Engineer: The site on this AdoMet activation domain-containing protein mixes exposed hydrophobic side chains with charged and polar ones. A binder has to cover the former without stranding the latter, and ours is a 66-residue minibinder.

The target sequence: MNLERVRHKARLLIGRERLVAPAFTYRIENDVAAVACTIGPALEQRVAELFRAGERLLALELDALGNERLFCLAKRALAAIERETRRRGQHVGDERYPGDPGIGIEEQPRVLEMANAAAKGIRSTPGGMLSPVKSMSFVVPLGTTLAKSRGGPCRRCPSRERCASAKR

The starting binder: MSKEEAKKIVKKAKELLEEEIPFQSTAYVIDKAIKGIENTEDAKEILRVLMSYGGKEEIEELLKEL

A model of the two together, with the target as the first chain:
């Protein structure tokens, strides 16, 4: 099967069945912003259904597109933070994800609490995962002399090379 | 080639992409796809999807083994 045809079918499913319900929230305190994002649970549920139906390539592609949409959503959240902090004369630094070097996975519940992630239905689950599973949480430092050293969430997106809206 | 040999080749690809896979939920989805491999054509199809995460040259070499 042609990969482009499978990818096209996955895109049609997302739109037709409304599998992506984007939501994010953030809170700024003491020169740090805590962020939580989700595309909701529908996509992950459909992936499980596709596996049960024997459509494993489509399930894989749908999961990958869900990741892409989630990273795009995180970029939108950062843009909102940048607009707010610019009014305060601050710049936004690099994202730090719980589980990355320098911020242990045990910090995830605190990041979610700071961001008020529960208002968007995002919660921590055992093993350091989030519910819905297509969710992410992170912090960014804020400051008058900070500058981003990289292209934000899009650097972690598998489709970043194809994305026309990549860092500009 | 047996289906177990084909599964091992796709597992190698997943291991090569360990740092490119962005979420543990995606790693679980890939594991489910591997479990469903019945023949070499299934394995080839999955490898081609995994190339979107990176490692194209390494995965092309794995495709030659199938």
């Amino acid at each position: 099967m042609n990969l482009e045809r499978v990818r096209h079918k996955a895109r049609l499913l997302i739109g037709r069945e409304r599998l992506v319900a984007p939501a994010f929230t953030y809170r700024i305190e003491n020169d740090v912003a805590a962020v939580a994002c989700t595309i909701g649970p529908a996509l992950e549920q459909r992936v499980a259904e596709l596996f049960r139906a024997g459509e494993r390539l489509l399930a894989l592609e749908l999961d990958a597109l869900g990741n892409e949409r989630l990273f795009c959503l995180a970029k939108r959240a950062l843009a909102a933070i940048e607009r707010e902090t610019r009014r305060r004369g601050q710049h936004v630094g690099d994202e730090r994800y719980p589980g990355d070097p320098g911020i242990g996975i045990e910090e995830q519940p605190r990041v979610l609490e700071m961001a008020n992630a529960a208002a968007k239905g995002i919660r921590s689950t055992p093993g350091g995962m989030l519910s819905p599973v297509k969710s992410m949480s992170f912090v960014v430092p804020l400051g008058t002399t900070l500058a981003k050293s990289r292209g934000g969430p899009c650097r972690r997106c598998p489709s970043r090379e194809r994305c026309a809206s990549a860092k500009r | 080639m047996s289906k177990e040999e084909a599964k091992k080749i796709v597992k190698k690809a997943k291991e090569l992409l360990e740092e490119e896979i962005p979420f543990q939920s995606t790693a679980y989805v890939i594991d489910k796809a591997i479990k469903g491999i019945e023949n070499t054509e299934d394995a080839k199809e999955i490898l081609r999807v995994l190339m979107s995460y990176g490692g194209k040259e390494e995965i092309e070499e794995l495709l030659k083994e199938l």

Analyst: Every structure and binding change we discuss is a computed prediction, and none is an experimental observation. Each mutant is compared with the incumbent, the best design so far.

Engineer: Take S25A+Y28F+G36H+V49A. In helix 2, S25 and Y28 rest on the target's V133 and M129, and G36 makes a backbone hydrogen bond to its R56. V49, in helix 3, lies against its L60. How does the mutant compare?

Analyst: It falls far short in predicted affinity. A25 and F28 keep their partners, but H36 and A49 only graze the target. Despite some new contacts elsewhere, the binder's T26 also loses its hydrogen bond to the target's D63. The lost hydrogen bonds may matter, though no single mutation can be blamed.

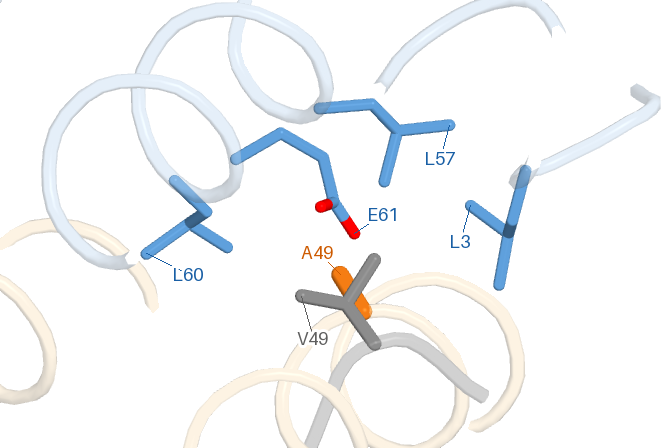
V49A beside target L3, L57, L60 and E61, with the old side chain gray, the new one orange and target residues blue. Only one of the repeated predictions is pictured each time, with dashes for its possible hydrogen bonds; a bond that most other predictions lack is treated as absent in the text.

Engineer: K32 leans on the target's F51, and A33 on its F51 and L60. Does K32E+A33E cost us anything?

Analyst: Yes, a large loss is predicted, with no reliable bound arrangement. A carboxylate at 33 would probably have to shed water against two hydrophobic side chains, which is expensive.

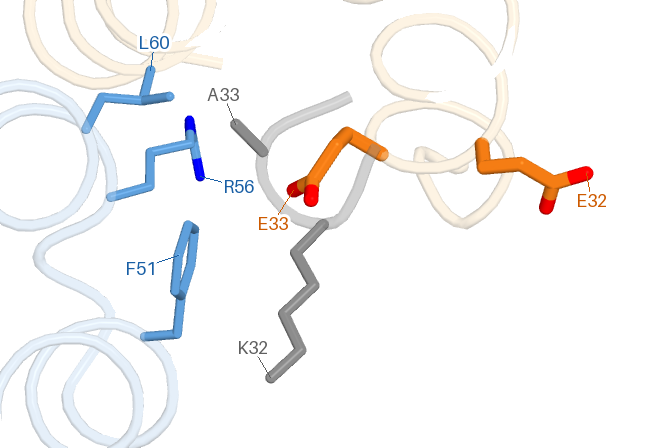
K32E+A33E overlaid on the incumbent's pose, with target F51, R56 and L60.

Engineer: F23, in the binder's loop, covers the target's N67, L70, F71 and M136, while V49 meets its L60. What does F23V+V49A do to the bound state?

Analyst: It is strongly destabilised in the model, and the binder's placement becomes uncertain. Both side chains shrink, and valine may be too short to reach the surface under position 23.

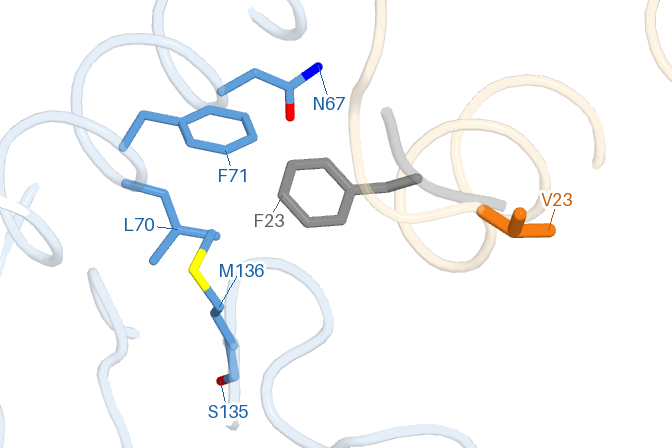
F23V with target N67, L70, F71, S135 and M136.

Engineer: V29 sits against the target's V47, F51 and D63, and S52, in helix 3, brushes its R7 and P158. Where does V29I+S52K stand?

Analyst: Far below the incumbent in predicted binding. The pose shifts, I29 adds the target's L60 to its partners, and K52 finds no lasting contact. These contacts don't explain so large a drop.

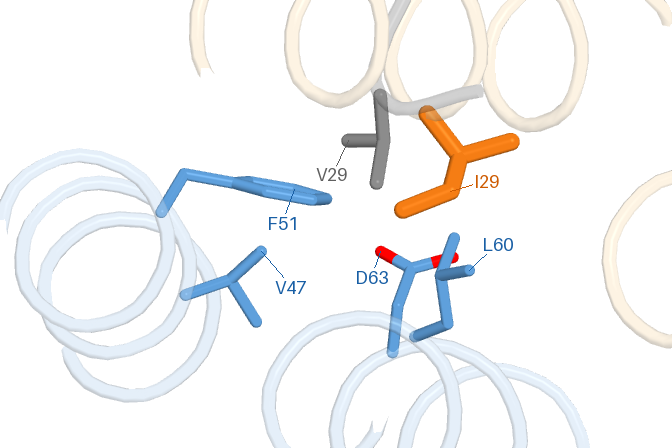
V29I among target V47, F51, L60 and D63.

Engineer: T26 hydrogen-bonds to the target's D63 and N67, and I46, in helix 3, rests on its L60. Is there a price for T26R+I46E?

Analyst: A steep one, by prediction, and no dependable pose emerges. Arginine probably cannot reproduce a small hydroxyl's close hydrogen bonds, and glutamate brings charge to a hydrophobic contact. Either could be responsible.

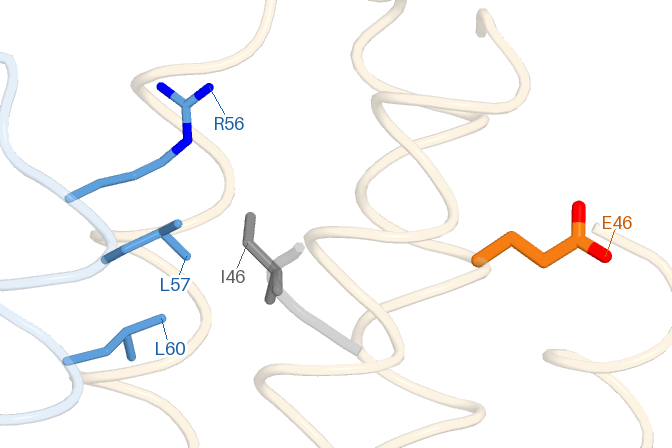
I46E superposed on the incumbent's pose, near target R56, L57 and L60.

Engineer: D42, in helix 3, forms a salt bridge with the target's R56, and I46 touches its L60. How does D42F+I46V affect the complex?

Analyst: The modelled complex is greatly weakened, with no convincing binding geometry. Phenylalanine cannot supply the charge that pairs with R56, which seems a likelier cause than trimming one carbon at 46.

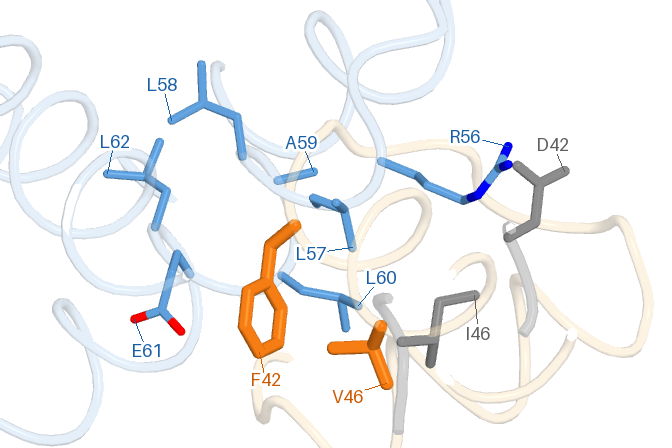
D42F+I46V placed on the incumbent's pose, alongside target R56 through L62.

Engineer: How does K32R+D42N compare? It alters the lysine on the target's F51 and the aspartate paired with its R56.

Analyst: Its expected affinity is much lower. The pose moves, and although R32 stays on F51, N42 hardly reaches R56. Asparagine has nearly aspartate's shape without the charge, so I again suspect the missing salt bridge.

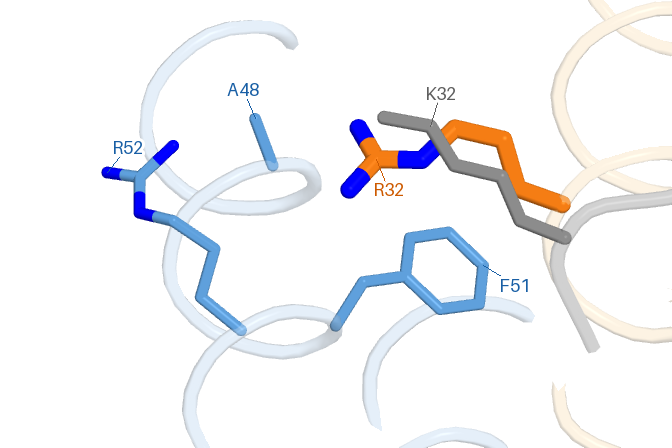
K32R with target A48, F51 and R52.

Engineer: A33 nestles against the target's F51 and L60, and E45, in helix 3, lies on its L57. Do we lose anything with A33K+E45L?

Analyst: Yes, predicted binding drops sharply, and the model cannot place the binder with confidence. Both charge signs at 33 have now appeared in much weaker mutants, suggesting a spot that suits something small and nonpolar, though neither change came alone.

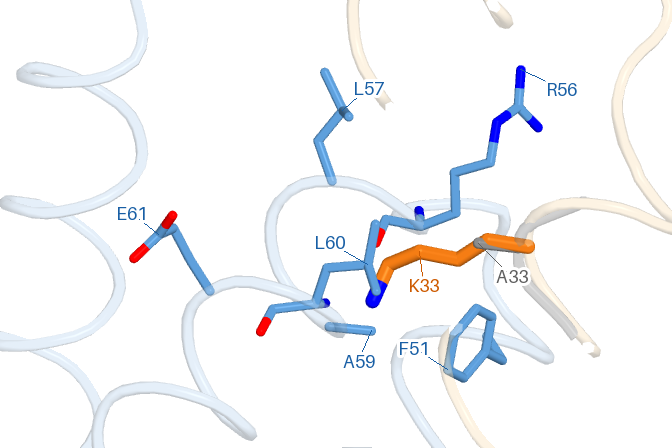
A33K mapped onto the incumbent's pose, with target F51, R56, L57 and L60.

Engineer: Consider K32R+R48K+V49Q+Y53A. K32 contacts the target's F51. Along helix 3, R48 skims its L3, V49 meets its L60 and Y53 its P158. What happens to the bound state?

Analyst: It is heavily destabilised in the prediction, leaving no trustworthy pose. The lysine and arginine swaps are conservative, so a polar amide against L60 and the loss of the tyrosine ring are the likelier causes.

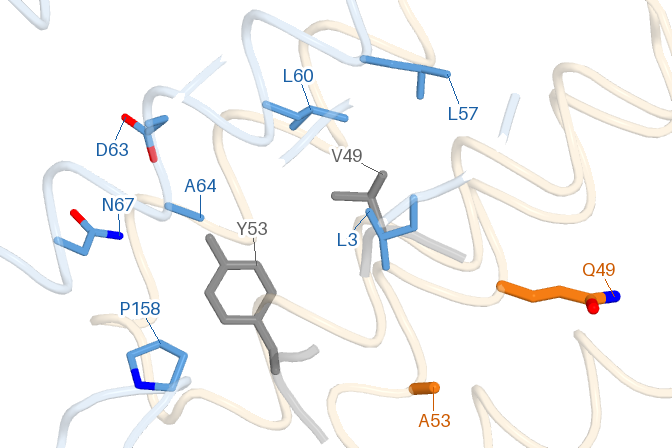
V49Q+Y53A overlaid on the incumbent's pose, with target L3, L57, L60, D63, A64, N67 and P158.

Engineer: F23 spans the target's N67, L70, F71 and M136, and T26 bonds to its D63 and N67. How does F23L+T26S measure up?

Analyst: It outperforms the starting design in predicted affinity and becomes the incumbent. L23 lies on the target's N67 and K134, while S26 keeps both hydrogen bonds and adds one to K134. Losing a methyl may let the hydroxyl settle better, and leucine reaches further than valine would, but the two mutations share the credit.

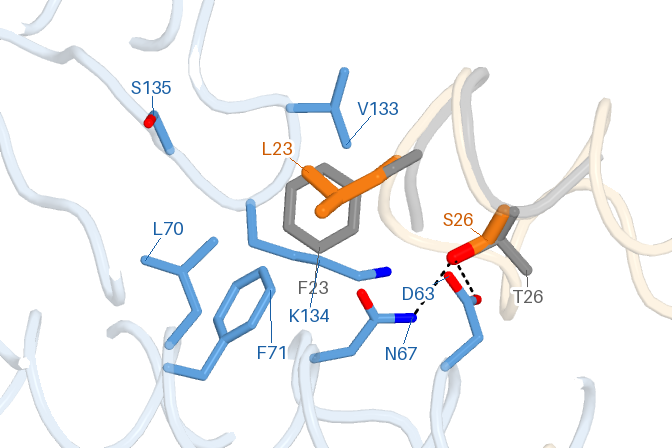
F23L+T26S with target D63, N67, L70, F71 and K134.

Engineer: On that background, does Y28K+K32R+K35E+E45D cost anything? Y28 touches the target's M129, K32 its F51, and E45 its M1 and L57. K35, in helix 2, has no regular partner.

Analyst: No, computed binding holds about level, so the incumbent stays. K28 only brushes M129, R32 and D45 keep their partners, and E35 remains free. The ring at 28 looks dispensable, and the tolerance of R32 here strengthens the case against D42N earlier.

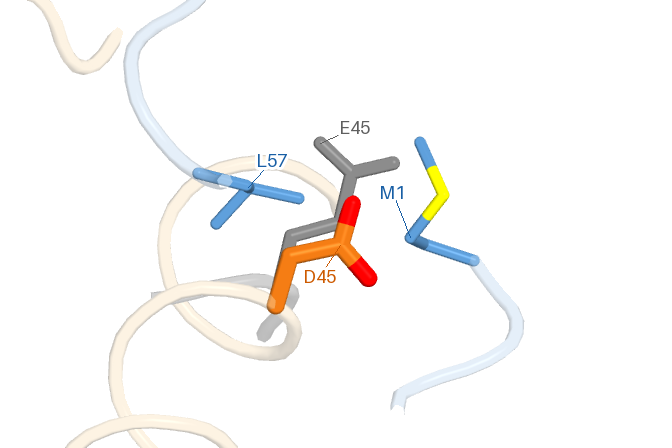
E45D beside target M1 and L57.

Engineer: What is the impact of I30L+K32N+E45D+R48F? I30, in helix 2, grazes the target's L60, K32 rests on its F51, E45 on its M1 and L57, and R48 skims its M1 and L3.

Analyst: The predicted bound state is much less stable. L30 and F48 stay marginal, N32 still meets F51, and D45 keeps only L57. The binder's A33 and I46 lose the target's R56, and its V49 loses the target's L3. Perhaps asparagine covers F51 less well than a long side chain, or L30 disturbs the binder's own packing.

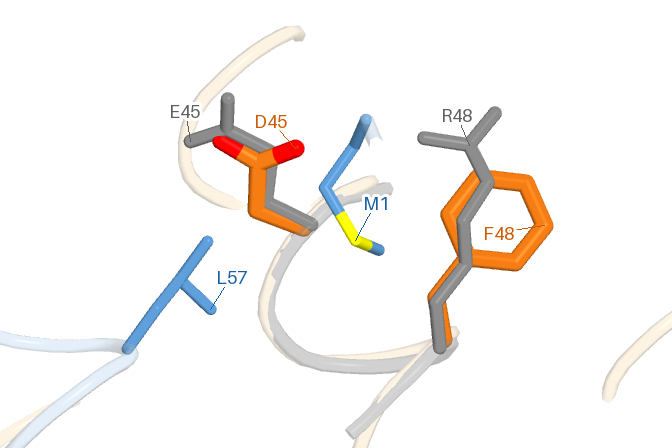
E45D+R48F with target M1 and L57.

Engineer: In the loop, P22 touches the target's N67, F71 and P158. E45 contacts its M1 and L57, I46 its R56 and L60, and V49 its L3 and L60. Where does P22L+E45D+I46V+V49A land?

Analyst: Ahead in predicted affinity, so all four mutations carry forward. L22 only grazes N67, D45 keeps both partners, V46 keeps R56 and A49 keeps L60. The binder's I21, L23 and S52 gain the target's R156, L70 and E61 respectively, the last by a hydrogen bond, while its Y53 leaves P158. Shorter side chains may let helix 3 seat differently, and removing proline may free the loop. I46V and V49A also appeared in much weaker mutants, so their effect seems to depend on their company.

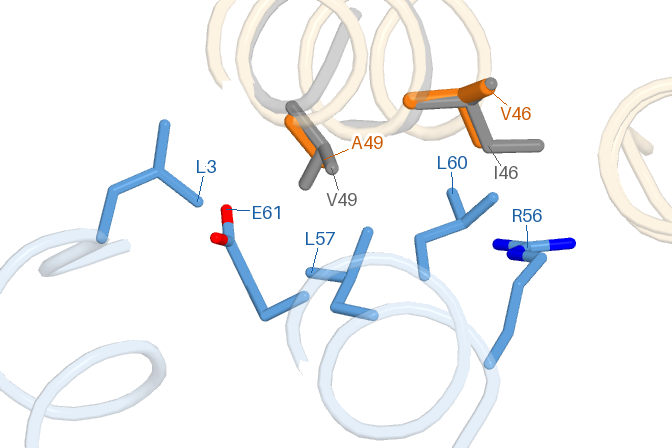
I46V+V49A with target L3, R56, L57, L60 and E61.

Engineer: V29 lies against the target's V47, F51 and D63, and R48 just reaches its L3. Would V29K+R48F sacrifice any binding?

Analyst: Predicted binding is essentially unchanged, and we keep the incumbent. K29 retains those contacts and forms salt bridges with the target's E44 and D63, while F48 settles on L3. However, K29 nears the target's positive K134, and the binder's A33 loses the target's F51. Those costs may cancel the gains.

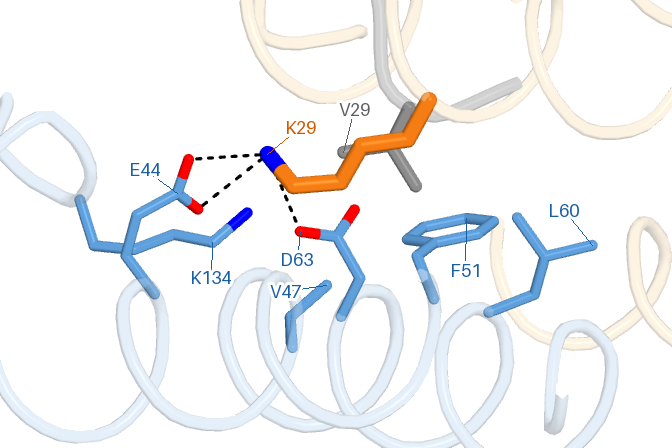
V29K among target E44, V47, F51, L60, D63 and K134.

Engineer: The loop residues E20 and I21 both contact the target's R156, E20 through a salt bridge. How does the bound state respond to E20I+I21W?

Analyst: It is about as stable in the model, so neither mutation is kept. I20 has no persistent contact, while W21 lies against the target's F71 and R156. The broad ring may make up for the lost salt bridge.

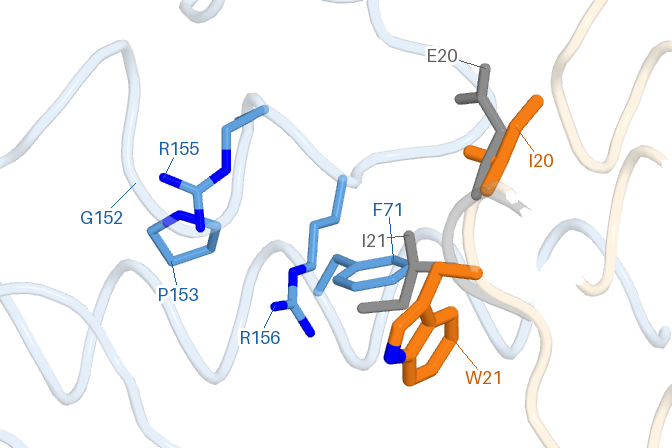
E20I+I21W with target F71, P153, R155 and R156.

Engineer: How does E20D+I21K+R48W+Y53R compare? E20 and I21 engage the target's R156, and R48 grazes its L3. Y53 now lies on its L60, D63 and A64, hydrogen-bonding to D63 and the L60 backbone.

Analyst: It trails far behind in predicted affinity. D20 keeps the salt bridge and W48 rests on L3, but K21 disengages, perhaps repelled by R156. R53 keeps the backbone bond and pairs with D63, yet no longer covers L60. The binder's L22 gains contacts, but its L23 loses the target's N67 and L70. Lost hydrophobic packing plausibly outweighs the new ion pair.

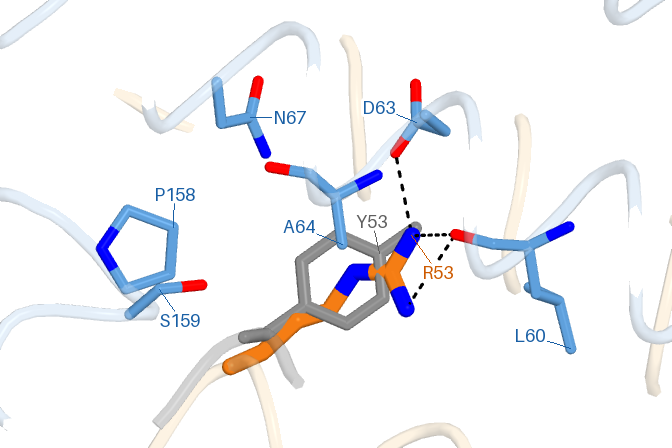
Y53R with target L60, D63, A64, N67 and P158.

Engineer: Which design comes out best overall?

Analyst: The one carrying P22L+F23L+T26S+E45D+I46V+V49A, predicted to bind far better than the start, with a confidently modelled interface.

Its sequence: MSKEEAKKIVKKAKELLEEEILLQSSAYVIDKAIKGIENTEDAKDVLRALMSYGGKEEIEELLKEL

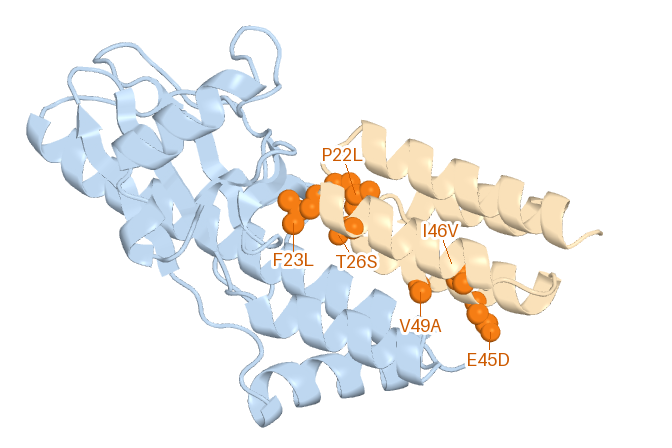
The whole final complex, with the target pale blue, the binder pale orange and side chains that differ from the start as orange spheres.

Engineer: So what does this target want from a binder?

Analyst: The predictions favor compact nonpolar residues at binder positions 33, 46 and 49, around the target's F51, R56 and L60, with leucine at 23 over its L70 and F71. They favor a small hydroxyl at 26 for the target's D63, N67 and K134, and a carboxylate at 42 and glycine at 36 for its R56. Tyrosine at 53 combines packing with hydrogen bonds, and a long lysine or arginine at 32 suits the target's F51. Position 29 accepts valine or lysine, while 28 and 48 look permissive.

Since mutations always came in groups, the cautions are inferences. The predictions argue against charge at 33 or 46, a long side chain at 26, removing the charge at 42 or the ring at 53, and placing lysine at 21 beside the target's R156.